# Design review: a minibinder against the Mmm1 SMP-LTD domain

The target was the SMP-LTD domain of maintenance of mitochondrial morphology protein 1 (Mmm1) from *Zygosaccharomyces rouxii*. The site was a largely hydrophobic surface formed by its N-terminal helix, neighboring strands and its C-terminal end.

Target sequence: PAESLDWFNVLIGQTIQQLREEAWKKDNIVYSLNAFIERKAQELPSYLDSIKITELDIGHDFPIFSNCRIQYSPNSNGRKLEAKIDIDLNDRLAVGIETRLLLNYPKPLTASLPINVTVSIIRFQACLTVSLTKAEEFVPTSPESVDEDDNDGYFLMFSFAPEYRMEFETQSLIGARSKLENIPKIGSLVEYQIKKWFVERCVEPRFQFIKLP

Starting minibinder, 93 residues: SEEEQYKKYSKLAKEILLVFAKWYKRFLRKRRKKDPANKKQIDKQLELLDRIQDKLNDDDLSKEGLENVKKAMSKVAMAIFGGGGDVDASDLN

Predicted starting complex, target first:
């Protein structure tokens, strides 16, 4: 509740968008997601050999930020500010995937079929909690180092509320000529793994932080 | 009351704006080192952020003054991250 926060929505949106674009350029998300999927390999159905994320194609639209509320963090004794922001991103983020369908009849590993699948996130809606703190608040300093000349960086800490919505669409290069009923199942499995990765890293009570340059 | 709510809002808004101003200045100083061709533009952005900080630290800042600071800060953010480049300080006058 309060005055309009359109100015804050602009500041936060531009800053987060820029930081997100820089992180995407480093392929960190592809590496992290593949590492997560590899750790879950025993949960794969018997008709799949492996799942590998091969590419990530980001969209270019700006998320819509709304309903920003600024408050003091409950755990900071009135010292640390946080903002809760609703996000609505209606853009297409495409994830390219390679996998192999296994034929395990009459014997295990009788044949395999490599396939390529694209799983796209086509809508993301969430409530983001974000805070900005000085790096120096985590490192002891000598008393005489309190000054105005702050060369220390800042951390952006963020987390999403559990009530997020993430919508997916799956396409396969093989599916137009194939009666393989496993293709929709592969899309659903990838969707599940992406959501699980997201929950384990970014959804409350988990949080992420980024040191700002 | 509405007045009490505005006082809480304006306190929080000033604190947030000061934090972003400090962060943007640090970001701009690093960019200035890497991009000497745009030094003059970056120095203008830094000067505007200094003026924003001065206004926010002024205990007599009016409600209209805070609105103007909010506008100026939004324009600076767009220039820094949106590729706009030049800013003017007319909102702060």
């Amino acid at each position: 509740p309060a005055e309009s926060l359109d100015w804050f929505n602009v500041l936060i949106g531009q800053t987060i968008q820029q930081l997100r674009e820089e992180a995407w350029k480093k392929d960190n998300i592809v590496y992290s997601l593949n590492a997560f999927i590899e750790r879950k390999a025993q949960e794969l159905p018997s008709y799949l050999d492996s799942i590998k994320i091969t590419e990530l194609d980001i969209g270019h639209d700006f998320p819509i930020f709304s309903n920003c509320r600024i408050q003091y963090s409950p755990n900071s004794n009135g010292r640390k500010l946080e903002a809760k922001i609703d996000i609505d991103l209606n853009d297409r983020l495409a994830v390219g995937i390679e996998t192999r369908l296994l034929l395990n009849y009459p014997k295990p590993l009788t044949a395999s079929l490599p396939i390529n699948v694209t799983v796209s996130i086509i809508r993301f809606q969430a409530c983001l909690t974000v805070s900005l703190t000085k790096a120096e608040e985590f490192v002891p300093t000598s008393p005489e180092s309190v000054d105005e000349d702050d060369n220390d960086g800042y951390f952006l800490m963020f987390s999403f509320a559990p009530e997020y919505r993430m919508e997916f669409e799956t396409q396969s290069l093989i599916g137009a000529r194939s009666k393989l009923e496993n293709i929709p199942k592969i899309g659903s499995l990838v969707e599940y793994q992406i959501k699980k990765w997201f929950v384990e890293r970014c959804v409350e009570p988990r949080f992420q932080f980024i040191k700002l340059p | 009351s509405e007045e009490e709510q505005y006082k809480k809002y304006s306190k929080l808004a000033k604190e947030i704006l000061l934090v972003f101003a400090k962060w943007y200045k640090r970001f701009l100083r690093k960019r200035r080192k890497k991009d000497p061709a745009n030094k003059k533009q970056i120095d203008k952005q830094l000067e505007l952020l200094d003026r924003i900080q001065d206004k926010l630290n002024d205990d007599d800042l009016s409600k209209e003054g805070l609105e103007n600071v909010k506008k100026a800060m939004s324009k600076v953010a767009m220039a820094i991250f949106g590729g706009g480049g030049d800013v003017d300080a007319s909102d702060l006058n």

At the start, binder helix 1 lay across target helix residues Trp7, Phe8 and Leu11, reaching target strand residues Ile70, Tyr72 and Leu81 and the terminal Pro213. Binder helix 3 followed the target helix from Trp7 to Gln18.

Each candidate was made from, and compared with, the best design so far, called the working design. All structures and outcomes were computed predictions, not measurements.

## Around target Trp7

The interface after K70W was predicted to be less stable. Binder Lys70, in helix 3, had rested against target Trp7. The variant could not be placed reliably on the target, so there were no new contacts to explain the loss. Lysine stayed.

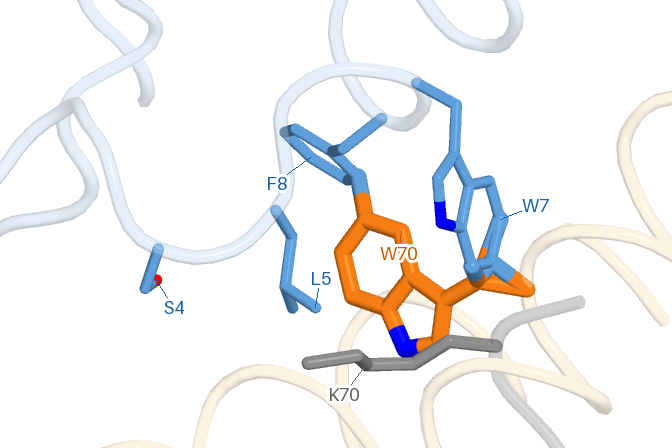
K70W near target Ser4, Leu5, Trp7 and Phe8, with the old side chain gray, the new one orange and target residues blue. These views use one predicted model apiece and draw its polar contacts as dashes; some don't hold up in repeat predictions, and the text doesn't count them.

Taken on its own, S74V appeared to favor binding in the prediction. Binder Ser74, also in helix 3, had only grazed target Trp7, whereas valine packed against both Trp7 and Val10. Replacing a small polar side chain with a branched hydrocarbon probably covered this hydrophobic patch better. The edit entered the working design.

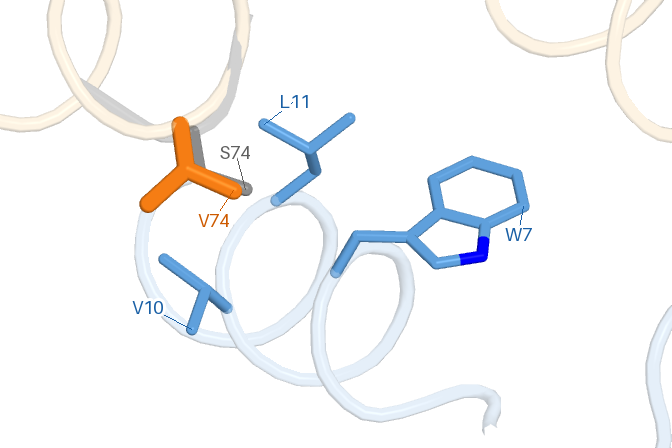
S74V beside target Trp7, Val10 and Leu11.

In the modelled complex, the Y9F+I16S+W23Y candidate bound less favorably than the working design. Along helix 1, binder Phe9 lost the tyrosine's hydrogen bonds to target Trp7 and the Ser4 backbone. Binder Ser16 kept target Trp7 but no longer reached Phe8, and binder Tyr23 kept target Leu212 while giving up Thr15 and Pro213. Both polar anchoring and packing seemed to suffer, though no single edit could be blamed. The set was dropped.

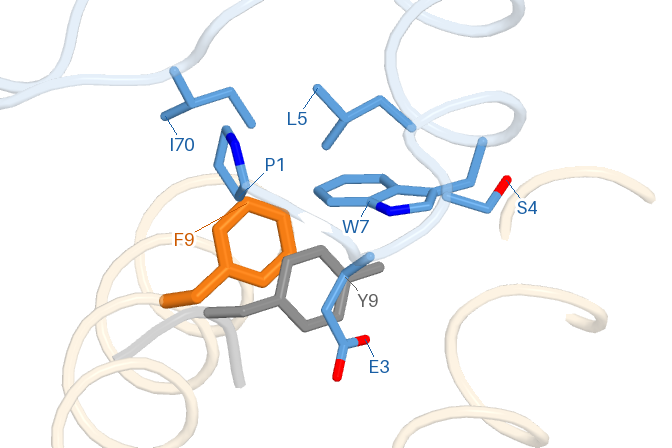
Y9F among target Pro1, Glu3, Ser4, Leu5, Trp7 and Ile70.

Carrying A13S, the binder was expected to be weaker than the working design. Either side chain at this helix 1 position touched target Trp7, while contacts shifted elsewhere along the helix. A hydroxyl may have been costly to bury against the indole without a hydrogen-bond partner. Alanine was retained.

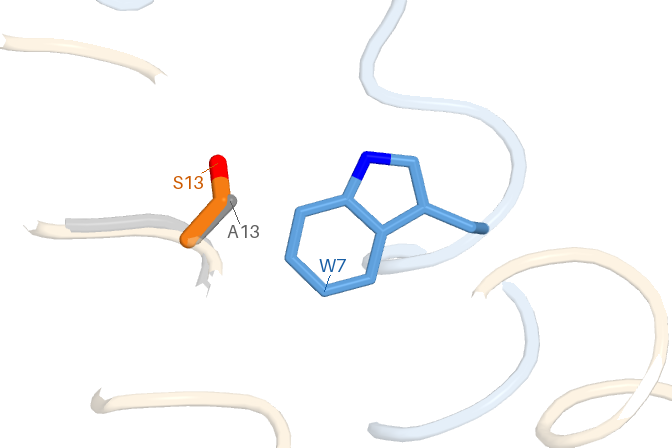
A13S against target Trp7, with the old binder laid onto the new pose.

## The target strands and the adjoining helix

With K8L+L12F+W23L, the binder was predicted to grip the target better. In helix 1, binder Lys8 had lacked a steady partner, but leucine reached target Ile70 and Tyr72. Binder Phe12 extended the old leucine's contact with target Leu81 to Ile70 and Ala83. Binder Leu23 kept only packing with target Pro213, losing the tryptophan's wider reach and its hydrogen bond to the target backbone. Better hydrophobic coverage of the strands plausibly outweighed that loss, although the contributions were not separated. All three edits were carried forward.

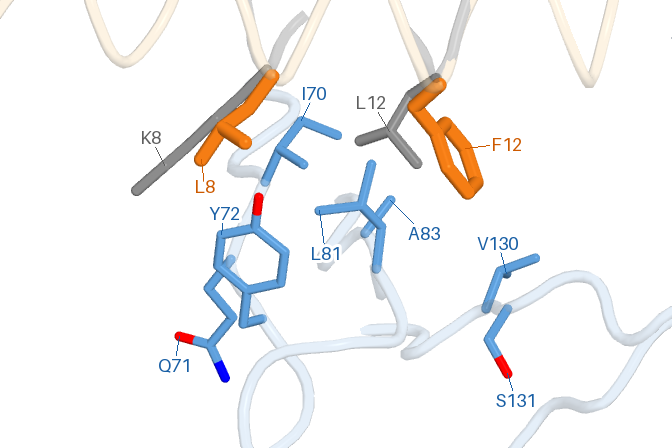
L12F and K8L near target Ile70, Tyr72, Leu81 and Ala83, with the old binder laid onto the new pose.

The interaction made by the Y24F candidate kept about the computed strength of the working design. Binder Tyr24, in helix 1, had hydrogen-bonded to target Thr15 and the Leu11 backbone. Phenylalanine lost those bonds but still lay against Leu11. The hydroxyl may have added little, or a new salt bridge from binder Lys22 to target Asp152 may have compensated. Tyrosine stayed.

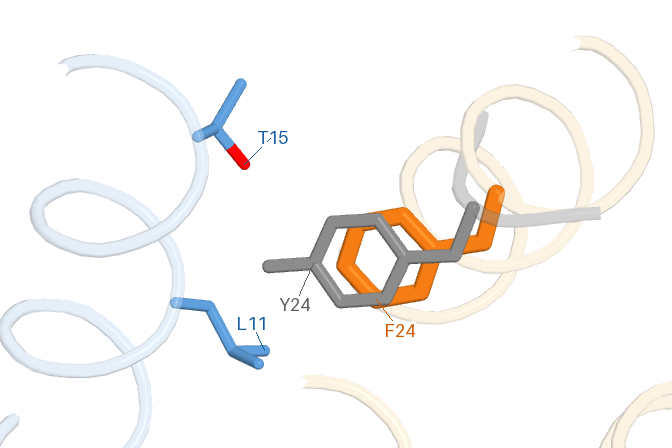
Y24F next to target Leu11 and Thr15.

After K70I, the modelled interface was plausibly less stable. Isoleucine touched target Trp7 as lysine had, while contacts around binder Val19, Phe20 and Lys22 rearranged. The local packing did not explain the result, but greater hydrophobicity alone was evidently not enough here. The edit was discarded.

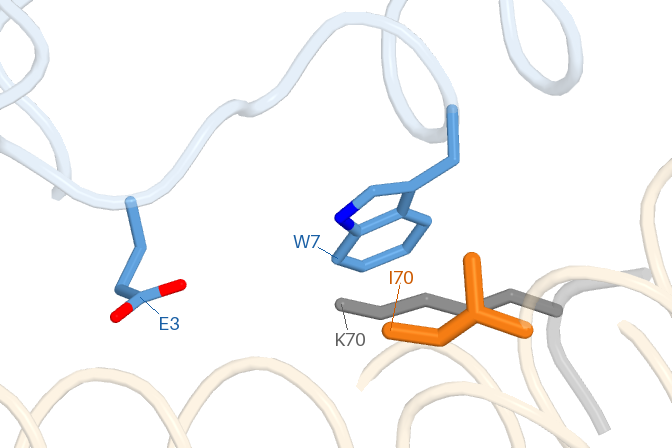
K70I beside target Glu3 and Trp7.

By itself, F12I appeared to disfavor predicted binding. Binder Phe12 had spanned target Ile70, Leu81 and Ala83, whereas isoleucine reached only Leu81. Since both side chains are hydrophobic, the ring's reach and broad face probably mattered, consistent with the similarly limited contact of the earlier leucine. Phenylalanine remained.

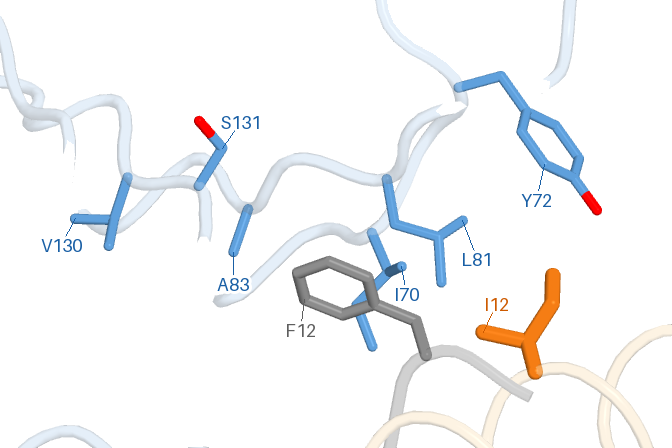
F12I facing target Ile70, Leu81, Ala83 and Val130.

In the computed complex, the L17W candidate bound less favorably than the working design. Binder Leu17, in helix 1, already met target Trp7, and tryptophan found no further partner. Binder Ile16 lost target Phe8 and binder Val19 lost target Leu212, suggesting that the added bulk disturbed how the helix sat. Leucine was kept.

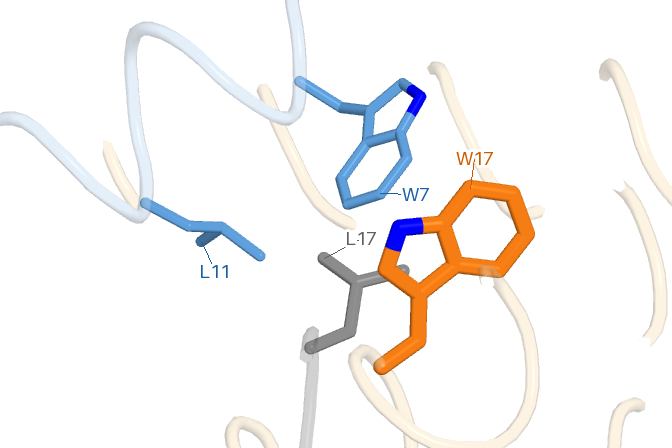
L17W near target Trp7 and Leu11.

Carrying K11W+F12H+Y24V, the binder was predicted to be far weaker than the working design. Binder Lys11 had touched target Leu81, binder Phe12 had covered the strands, and binder Tyr24 had engaged target Leu11 and Thr15. No dependable bound arrangement emerged for the candidate. A polar histidine could have suited the hydrophobic strands poorly, but the cause remained unresolved, and none of the edits was adopted.

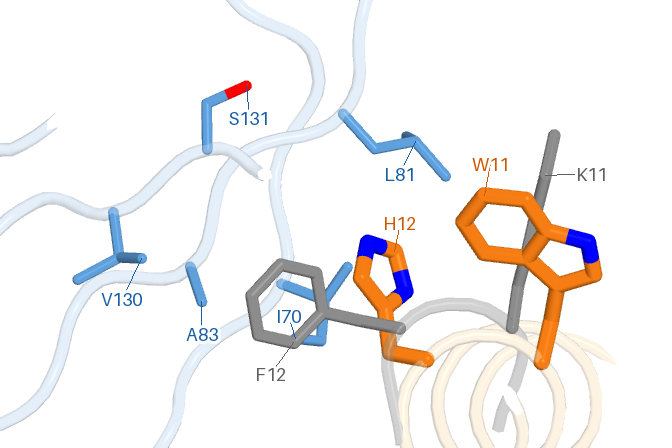
F12H and K11W with target Ile70, Leu81, Ala83, Val130 and Ser131.

With Y9F alone, the binder gripped the target worse in the prediction. Binder Phe9 kept contact with target Glu3 and added Leu5, Cys68 and Ile70, but could not form the tyrosine's hydrogen bond to Trp7. The extra packing apparently did not repay that loss, in line with the earlier combination containing this edit. Tyrosine was retained.

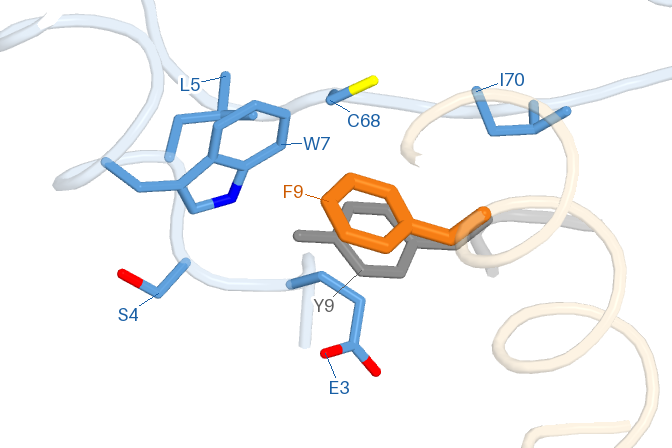
Y9F among target Glu3, Leu5, Trp7, Cys68 and Ile70.

The E15F+L17V+K70Y candidate roughly matched the predicted interaction strength of the working design. Binder Glu15, in helix 1, had only brushed target Leu132, while phenylalanine packed there and against Thr141, Ser142 and Val146. Binder Val17 and Tyr70 both preserved contact with target Trp7. A gain at position 15 might have offset costs elsewhere, but no candidate isolated it. The working design was unchanged.

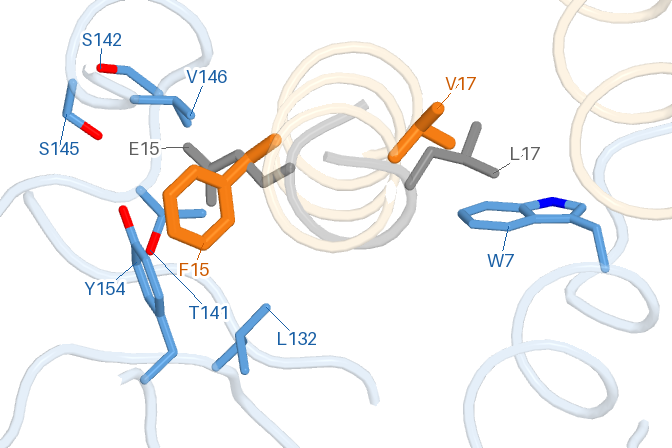
E15F and L17V with target Trp7, Leu132, Thr141, Ser142 and Val146.

## Along the target helix and at the C-terminus

The interface after G82L was computed to be more stable. Binder Gly82, in helix 3, had made a backbone hydrogen bond to target Gln14, and leucine replaced this with side-chain packing on the same residue. Glutamine has methylene groups beneath its polar tip, which probably offered leucine a useful surface. The edit joined the working design.

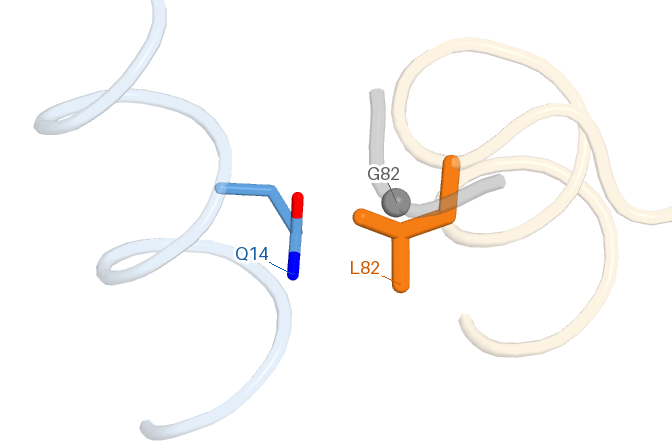
G82L against target Gln14.

Taken alone, F27L was predicted to disfavor binding. Both side chains at this helix 1 position lay against target Gln18, so the contacts gave no clear explanation. A flat ring may have covered the glutamine better than a branched chain did. Phenylalanine stayed.

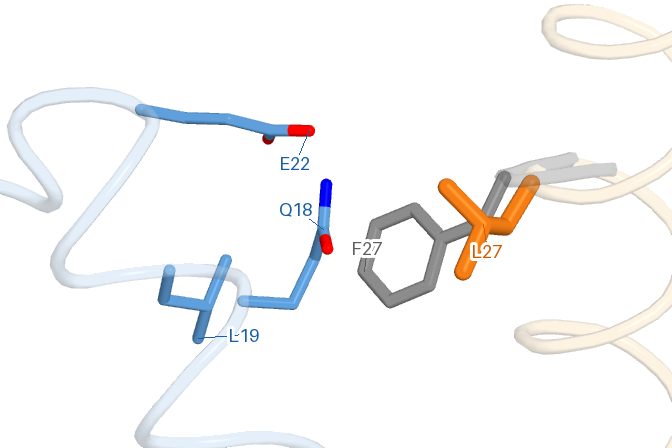
F27L near target Gln18, Leu19 and Glu22.

In the modelled complex, the M73V candidate bound far less favorably than the working design. Like methionine, valine in helix 3 touched target Leu11. However, binder Val19 lost target Leu212, binder Phe20 lost target Phe8, and binder Lys22 lost its hydrogen bond to the target Pro213 backbone, while other contacts formed. Long, flexible methionine may have filled a space that valine could not without shifting the binder. The edit was rejected.

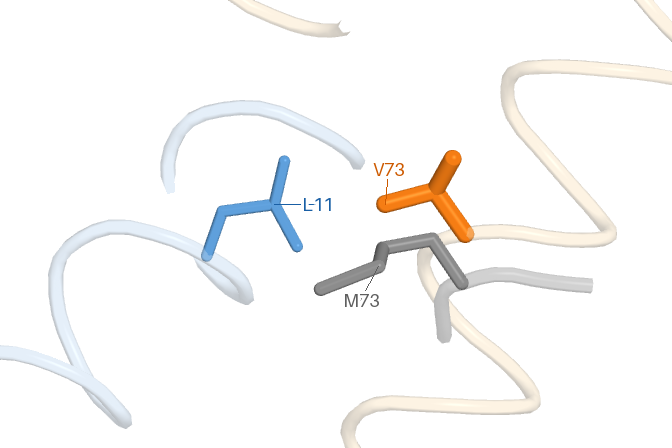
M73V beside target Leu11.

Carrying A13M+K22W+Y24W, the binder was expected to be weaker than the working design. Binder Met13 added target Cys68 to its Trp7 contact. Binder Trp22 spread over target Gly153, Tyr154, Leu212 and Pro213 but lost lysine's hydrogen bond to the Pro213 backbone. Binder Trp24 still engaged target Leu11 and Thr15, without the bond to the Leu11 backbone. Elsewhere, target Trp7 lost its hydrogen bond from binder Tyr9 and its packing with binder Ile16. Together, the larger side chains may have displaced useful contacts, and the set was not kept.

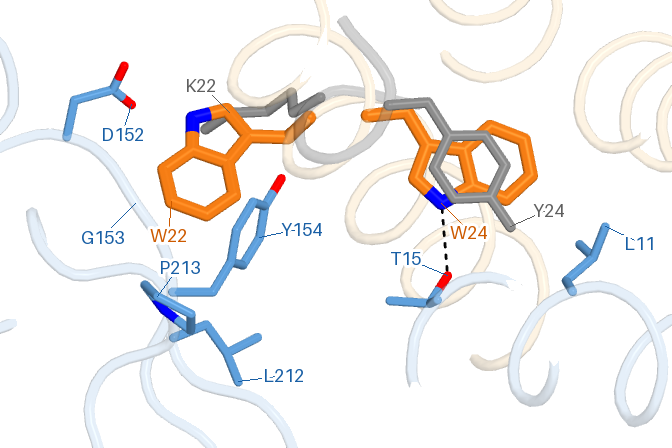
K22W and Y24W with target Leu11, Thr15, Gly153, Tyr154, Leu212 and Pro213.

## The whole interface

The best design carried K8L+L12F+W23L+S74V+G82L. It was predicted to bind far better than the start, with moderate confidence in the modelled interface.

Final sequence: SEEEQYKLYSKFAKEILLVFAKLYKRFLRKRRKKDPANKKQIDKQLELLDRIQDKLNDDDLSKEGLENVKKAMVKVAMAIFLGGGDVDASDLN

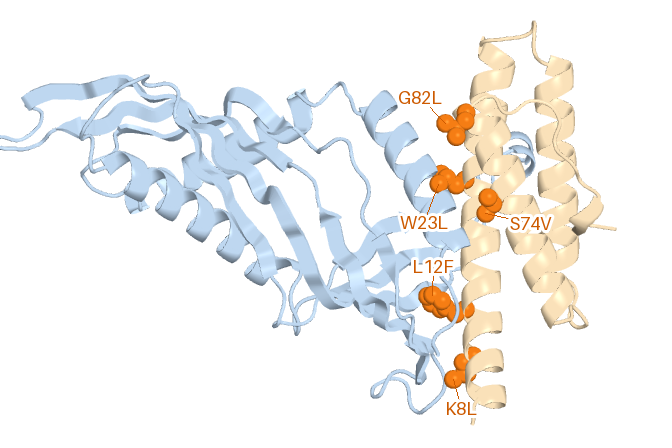
The final complex, with the target pale blue, the binder pale orange and side chains that differ from the start as orange spheres.

The predictions favored a close-fitting enclosure of target Trp7, Phe8 and Leu11. On binder helix 1, this meant a hydrogen-bonding Tyr9, a small Ala13, aliphatic Ile16 and Leu17, and aromatic Phe20, although the last was never varied. On helix 3, it meant lysine at 70, a long, flexible Met73 and a compact, hydrophobic Val74.

Over the target strands, they favored an aromatic ring at binder position 12, accompanied by Leu8, whose own contribution was not isolated. Farther along the target helix, they favored binder Leu82 against target Gln14 and binder Phe27 against target Gln18, while binder position 24 accepted either tyrosine or phenylalanine.

The predictions argued against shortening binder Met73 to valine, removing the Tyr9 hydroxyl, trading the rings at 12 or 27 for branched chains, and placing serine at 13, tryptophan at 17, or tryptophan or isoleucine at 70. Added hydrophobic surface tended to help where the target was thinly covered, and did not help where the binder already fitted closely.